# Tuning a nanobody against RsfS

The surface this nanobody covers is a patch of beta strands bordered by helices and loops, where aromatic and aliphatic side chains mix with charged ones. It belongs to ribosomal silencing factor RsfS from an Omnitrophica bacterium.

Target sequence: MLPKKIATTIRELAEDKKAEDVLILDVKKQSSFAHYFIITHGNTERHVTAIAENIASEMKKKGEPAWQVEGLRESKWVLLDFGSVVVHVFLKDIREFYALERLWGDAKRI

The binder is a 124-residue nanobody with three binding loops, CDR1 to CDR3, mounted on a framework.

Starting sequence: EVQLVESGGGLVQPGGSLRLSCAASGRISNPLLIGWYRQAPGKGRELVAGIERGSAFLGYADSVKGRFTISRDNAKNTLYLQMNSLRPEDTAVYYCAFGGGEDTDDGEKLYHYWGQGTLVTVSS

Predicted starting complex, target first:
Amino acid sequence: MLPKKIATTIRELAEDKKAEDVLILDVKKQSSFAHYFIITHGNTERHVTAIAENIASEMKKKGEPAWQVEGLRESKWVLLDFGSVVVHVFLKDIREFYALERLWGDAKRI
Amino acid sequence: EVQLVESGGGLVQPGGSLRLSCAASGRISNPLLIGWYRQAPGKGRELVAGIERGSAFLGYADSVKGRFTISRDNAKNTLYLQMNSLRPEDTAVYYCAFGGGEDTDDGEKLYHYWGQGTLVTVSS
């Protein structure tokens, strides 16, 4: 799949599990490796788990398994690395504390 | 177990430069974010520079892009922020933070470490 299609598919999968404030950043101008950065959150650790596991399992079924998944055990900040698309699923308080999206203020949102 | 200690703050005139250091004590393996935050009087905390592991990319807030440079010396376990062309609006307490990821040797905790801060005052 093309990187943009991967990113938009992942947004749909996150929204299927009611992920909140799903943000896709086009970082092609800022990164030589990643094309898209996805940031979203759930309200509880169980909610974060549900979002991340749905993304991981459904993308695997579509032939695009994550290269790495990290942080799922605690589900406070989960990384799902698809190569050209990097996904961060936060617990809401952790997202607000780190405010990771501030690093990409000049990136286009899609 | 991990302590982060910022240093290098002080009083500087507009247009001046400072280099902040963040020394880490203890074992730090591979956090998802290594970054500098600042909090100006009466304002919220903001991320100004960071290294995100998944993309291996150095990021900067728009307000500091071109003026600040983040770097890391792995041998010294130290994070730096070089701040050039300082402006009065850069006045803040600056904090370093290491967040996210799992230590595969321990496997027990998300990294969530935060320093005590170092004050930078830019004033004529």

Residues are numbered sequentially along each chain, not by an antibody scheme. All structures and outcomes here are computed predictions, not experimental measurements.

At the outset, all three loops and part of the framework meet the target. Each design mutates the current lead, meaning the best sequence so far, which to begin with is the starting nanobody.

Design 1. Leu32→Ala + Gly59→Thr is predicted to be far worse than the current lead. In CDR1, Leu32 rests against the target's Trp77 and Leu79, while Gly59 in CDR2 only grazes the target's Leu103 and Trp104. The mutant cannot be placed on the target with confidence. Alanine may give up useful hydrophobic contact and threonine may crowd a tight spot, but the two effects cannot be separated.

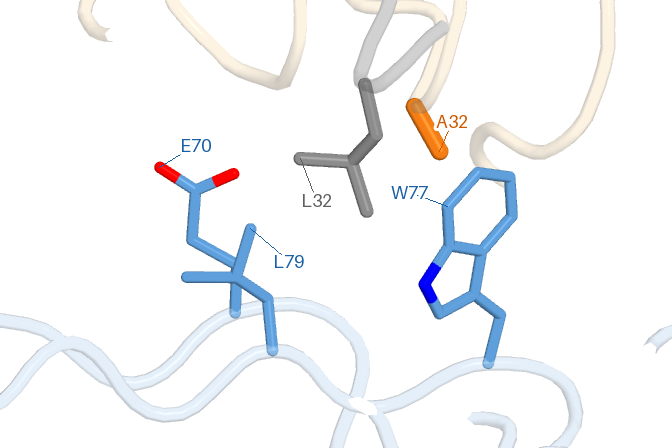
Leu32→Ala beside target Glu70, Trp77 and Leu79, with the old side chain in gray, the new one in orange and the target's residues in blue. The close-ups each come from a single predicted structure, whose polar contacts are dashed; the text follows the consensus of the predictions, so the two can differ.

Design 2. For Phe57→Val, the computed verdict is neutral. The phenylalanine in CDR2 lies against the target's Gln30, Ser31 and Trp104. Valine keeps the last two and trades the first for target Phe37. A smaller hydrophobic side chain apparently does this job about as well as a ring, but with nothing gained, the lead keeps Phe57.

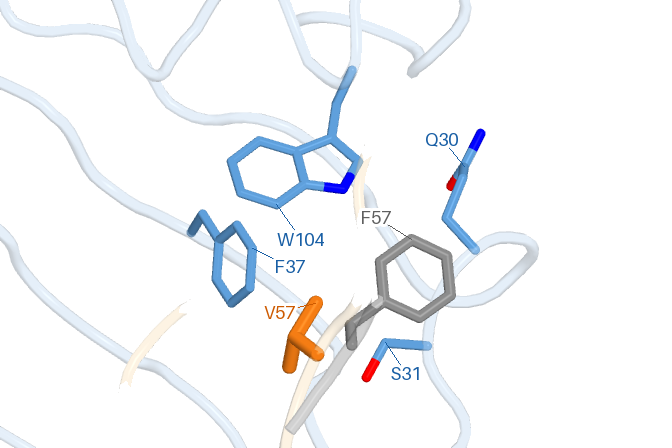
Phe57→Val with target Gln30, Ser31, Phe37 and Trp104.

Design 3. In a word, the prediction for Gly50→Phe is worse, and by a wide margin. Gly50 in CDR2 just brushes the target's Leu103, and with phenylalanine there, no reliable complex emerges. A nearby leucine can look like an invitation to add a hydrophobic ring, but the likely reading is that there is no room for one.

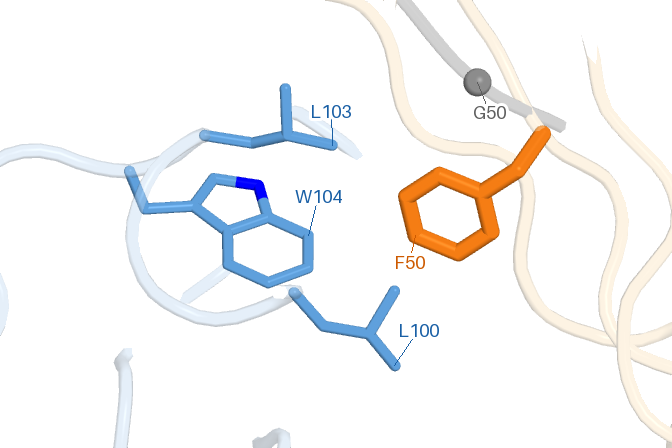
Gly50→Phe with target Leu100, Leu103 and Trp104.

Design 4. The model says Gly99→Lys + Gly100→Thr greatly weakens the interface. Both CDR3 glycines sit lightly against the target's Trp77, and Gly99 also skims target Tyr98. The mutant has no trustworthy placement from which to read new contacts. Glycine permits close approach and unusual backbone angles, and this loop may need either.

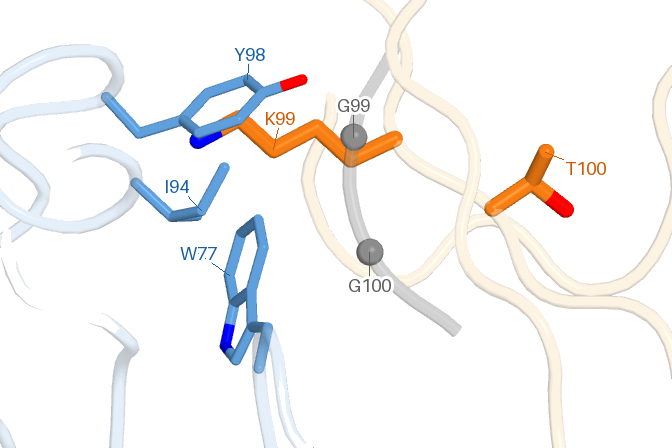
Gly99→Lys + Gly100→Thr laid onto the current lead's pose, with target Trp77, Ile94 and Tyr98.

Design 5. In silico, the affinity of Arg53→Leu + Gly99→Arg falls far below the current lead's. Arg53 in CDR2 forms a salt bridge with the target's Glu70, which leucine cannot do. The CDR3 mutation puts a long, charged side chain where glycine hardly meets the target's Trp77 and Tyr98. No convincing complex results, and either mutation could be responsible.

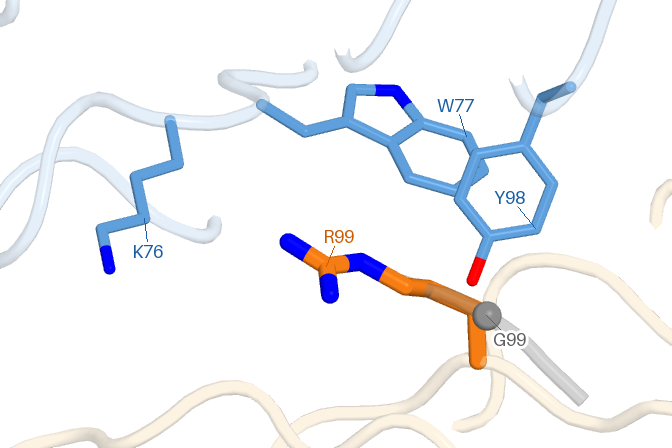
Gly99→Arg with target Lys76, Trp77 and Tyr98.

Design 6. One would expect Ser55→Ile to bind more tightly than the current lead. The serine in CDR2 makes only glancing contact with the target's Ser31, Phe33, Ala34, Phe37 and Trp104. Isoleucine settles against target Val27, Ser31, Ala34, Phe37, Val86 and Trp104. It seems to fill a largely hydrophobic hollow that a small polar residue leaves vacant. A few contacts slip elsewhere, including that of binder Leu110 with target Trp77, but this design becomes the current lead.

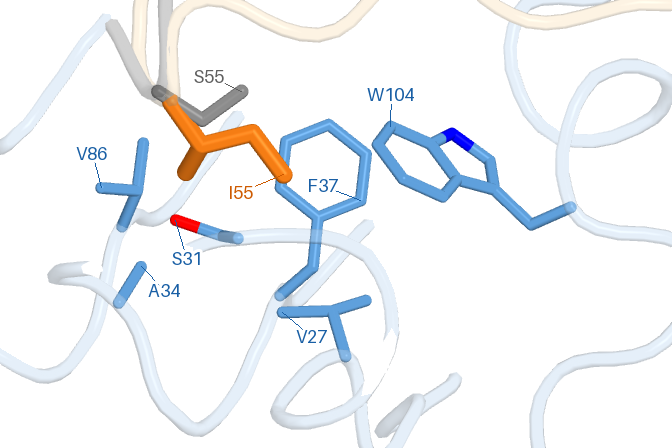
Ser55→Ile with target Val27, Ser31, Ala34, Phe37, Val86 and Trp104.

Design 7. Against the new lead, Arg53→Ala + Gly107→Glu is predicted to be far worse. Alanine removes the salt bridge to target Glu70. In CDR3, Gly107 lies just within reach of target Glu74, so a glutamate there could set two negative charges side by side. Both are plausible costs, though the mutant yields no dependable structure in which to check them.

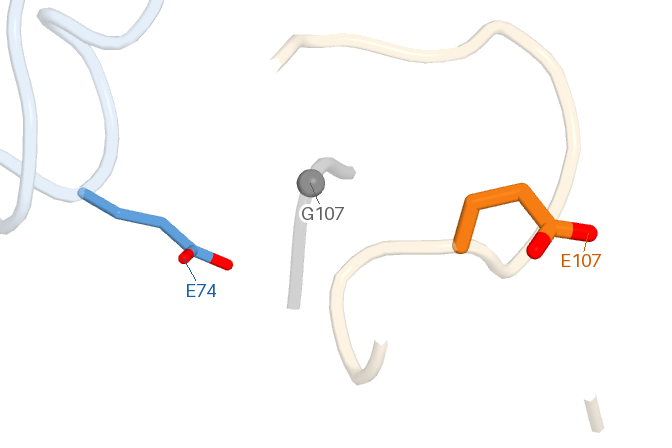
Gly107→Glu laid onto the current lead's pose, with target Glu74.

Design 8. For Gly54→Met + Glu108→Arg, the computed verdict is a large gain. Gly54 in CDR2 scarcely reaches the target's Val86, whereas methionine lies across Leu79, Asp81 and Val86 on the target's strands. In CDR3, Glu108 has no steady partner, and arginine only brushes target Arg73 and Glu74. Elsewhere, binder Leu110 gains a backbone hydrogen bond to target Glu74 and binder Leu47 meets target Arg102, while binder Glu52 loses its hydrogen bond to target His88. The methionine's packing is the most visible change, but the charge reversal may also help, so the credit belongs to the pair. Both mutations join Ile55 in the current lead.

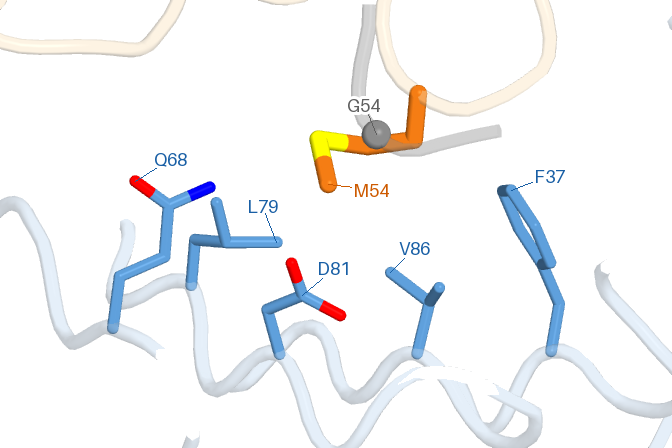
Gly54→Met with target Phe37, Gln68, Leu79, Asp81 and Val86.

Design 9. Summed up briefly, the prediction for Arg53→Val is much worse. The salt bridge to target Glu70 disappears, and valine finds no lasting contact in its place. Binder Glu102 also loses its hydrogen bond to the backbone of target Gly71, next door. This single mutation isolates the value of Arg53, which probably lies in its reach and positive charge.

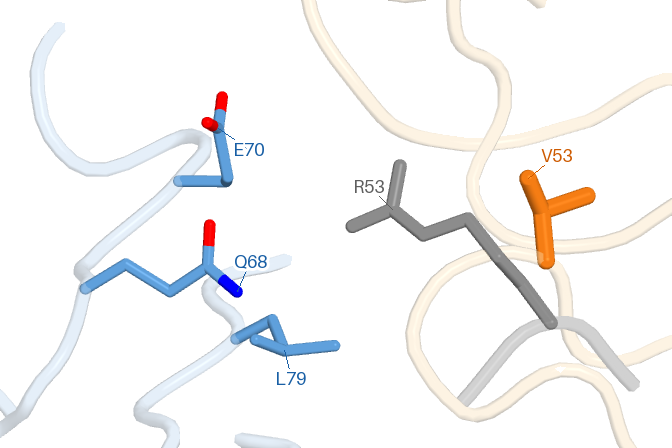
Arg53→Val with target Gln68, Glu70 and Leu79.

Design 10. According to the model, Gly59→Asn severely weakens the interface. The glycine makes only faint contact with target Leu103, yet with asparagine the nanobody has no well-defined position on the target. Threonine at this site was part of a similar result in design 1, which suggests that the space or the backbone shape here calls for glycine.

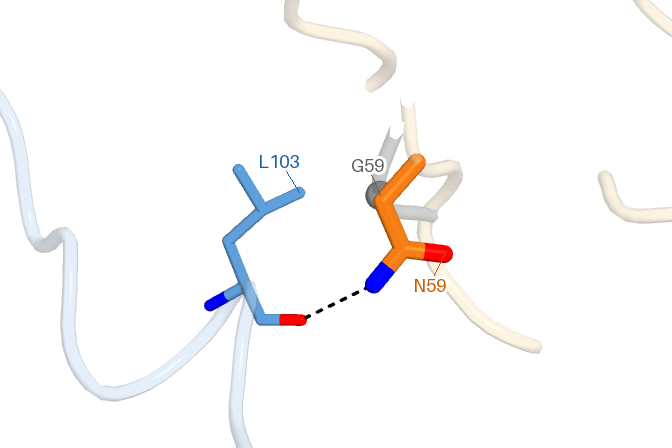
Gly59→Asn with target Leu103.

Design 11. The computed affinity of Gly101→Val drops steeply relative to the current lead. This CDR3 glycine merely grazes target Glu70, while valine presses against target Glu70, Gly71 and Trp77. Binder Glu52 regains its hydrogen bond to target His88, but framework residues Tyr37 and Leu47 lose their packing against target Tyr98 and Arg102, respectively. The branched side chain may shift how the whole nanobody sits, so that more local contact gives a poorer overall fit.

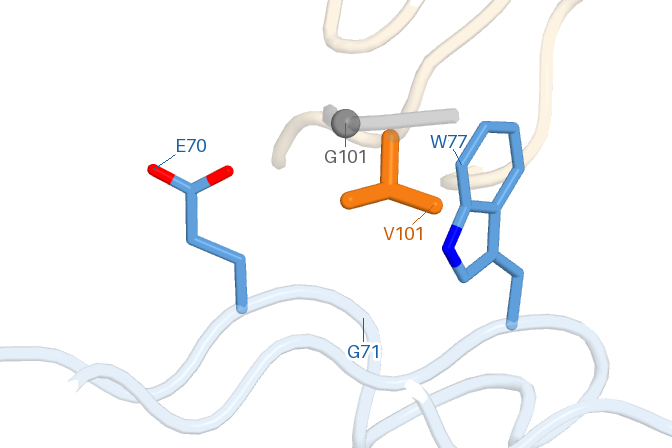
Gly101→Val with target Glu70, Gly71 and Trp77.

Design 12. Arg53→His would be expected to bind far more weakly than the current lead. Histidine holds no steady contact with the target, so the bridge to Glu70 is gone, and neighboring binder Met54 loses its hold on target Asp81 and Val86. Histidine is shorter than arginine and mostly uncharged at neutral pH, which probably makes it a poor stand-in.

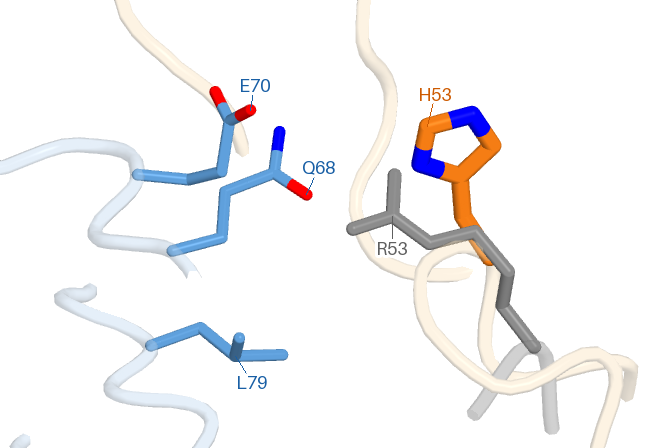
Arg53→His with target Gln68, Glu70 and Leu79.

Design 13. Set against the current lead, Leu33→Tyr comes out worse in the prediction. The CDR1 leucine nestles against the target's Tyr98 and Leu100. Tyrosine keeps both and adds target Trp77 and Leu103, while binder Ile55 trades target Gln30 for Trp104. The contacts do not explain the decline, although a rigid ring with a polar tip may be harder to bury here than leucine.

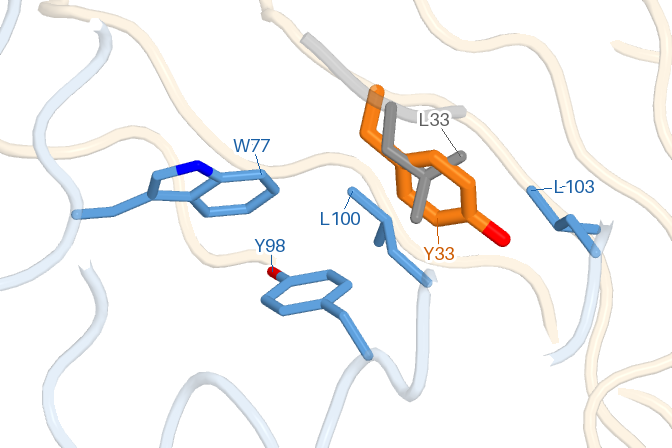
Leu33→Tyr with target Trp77, Tyr98, Leu100 and Leu103.

Design 14. The modelled verdict on Arg53→Tyr is a heavy loss. The lead's salt bridge to target Glu70 is no longer possible, and the mutant finds no credible seat on the target. Tyrosine is large and can donate a hydrogen bond, but those traits apparently cannot replace a flexible, positively charged side chain.

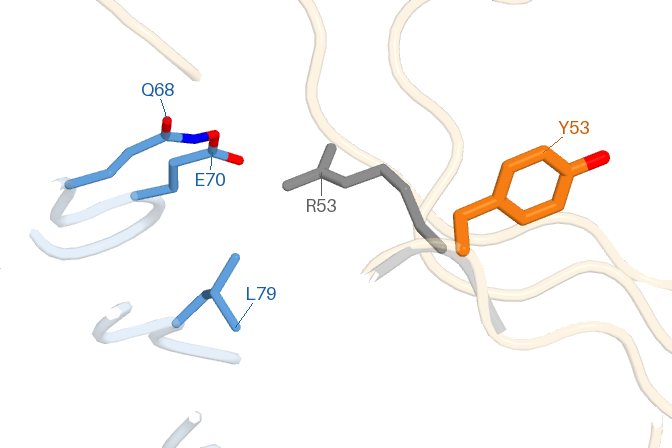
Arg53→Tyr with target Gln68, Glu70 and Leu79.

Design 15. If one word covers the forecast for Glu52→Leu, it is worse. In the lead, this CDR2 glutamate rests against the target's Phe37 and Trp104. Leucine keeps the tryptophan but exchanges the phenylalanine for target Leu103, which binder Phe57 stops contacting. Binder Leu47 also parts from target Arg102. Hydrophobic surroundings might seem to suit leucine, but it appears to disturb the packing of its neighbors.

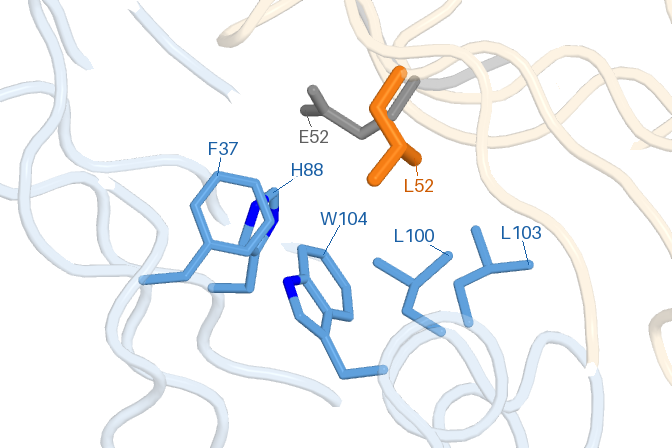
Glu52→Leu with target Phe37, His88, Leu100, Leu103 and Trp104.

Design 16. The model has Met54→Ile + Lys109→Leu weakening the interface. Isoleucine retains target Leu79 and Val86 but no longer reaches Asp81. In CDR3, Lys109 leans on target Glu74, whereas leucine makes a backbone hydrogen bond to it and lies against target Lys76 and Trp77. Binder Leu110, however, gives up its own bond to that glutamate and its contact with that tryptophan, so the new contacts are largely a handover. The cost could come from the shorter residue at 54, the rearranged loop, or both.

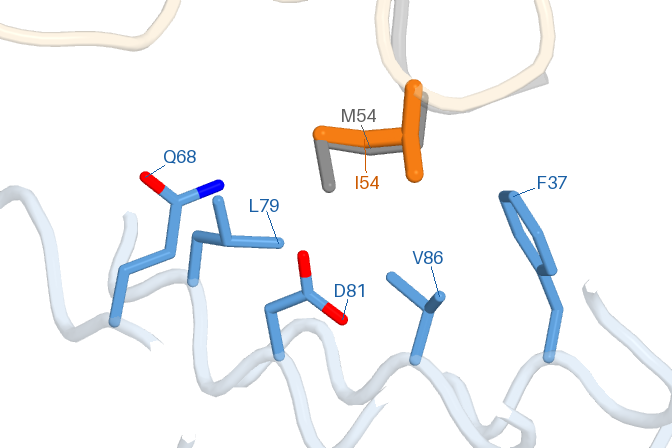
Met54→Ile with target Phe37, Gln68, Leu79, Asp81 and Val86.

Design 17. In silico, affinity for Glu52→Trp + Lys109→Arg declines sharply from the current lead. Tryptophan keeps the glutamate's contacts with target Phe37 and Trp104 and adds Leu100, while arginine only skims target Glu74, where lysine was packed. Binder Tyr111 picks up target Lys76, Trp77 and Ile94. Against that, framework Arg45 loses its hydrogen bond to the backbone of target Phe97, and binder Met54 leaves target Val86. The bulky ring may push the interface out of register, but neither mutation is tested alone.

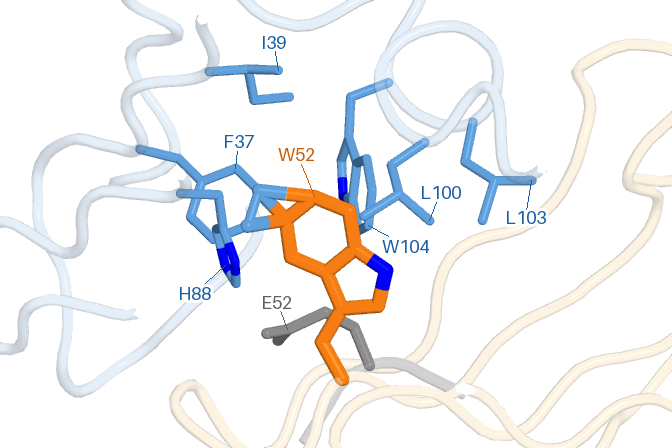
Glu52→Trp with target Phe37, Ile39, His88, Leu100, Leu103 and Trp104.

The best sequence overall is design 8, which carries Gly54→Met + Ser55→Ile + Glu108→Arg. It is predicted to be far better than the starting nanobody, and its interface is modelled with confidence.

Final sequence: EVQLVESGGGLVQPGGSLRLSCAASGRISNPLLIGWYRQAPGKGRELVAGIERMIAFLGYADSVKGRFTISRDNAKNTLYLQMNSLRPEDTAVYYCAFGGGEDTDDGRKLYHYWGQGTLVTVSS

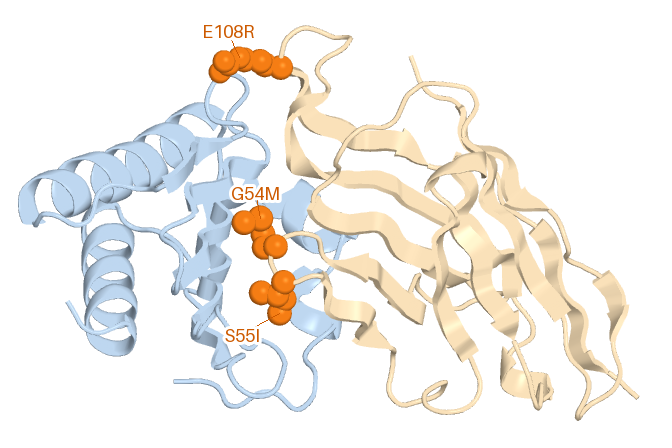
The whole final complex, with the target in pale blue, the binder in pale orange and the mutated side chains Met54, Ile55 and Arg108 as orange spheres.

So what does RsfS want from a binder? The predictions favor a CDR2 that pairs a salt bridge with hydrophobic packing. Binder position 53 needs arginine facing target Glu70, since every replacement tried fares far worse. Position 55 favors isoleucine over serine, and in the final complex it lies against target Gln30, Ser31, Phe33 and Phe37. A long, flexible methionine at 54 covers target Leu79, Asp81 and Val86, though its benefit is seen only together with binder Arg108. Position 57 accepts either phenylalanine or valine, at least in the starting nanobody.

Around that core, the favored design keeps binder Leu32 against target Trp77 and Leu79, and binder Leu33 against target Tyr98 and Leu100. The binder's Tyr37, Arg45, His112 and Trp114 hold the target's Phe97 and Tyr98 through packing and hydrogen bonds, while CDR3 also bonds to the target's loop at Gly71 and Glu74.

The predictions argue against swapping binder Glu52 for a hydrophobic residue or enlarging Leu33 to tyrosine. They also favor keeping the binder's glycines at 50, 59 and 101, and probably those at 99 and 100, which were changed only in double mutants. Added bulk appears to pay off where the target leaves room for it and the main existing contacts stay in place.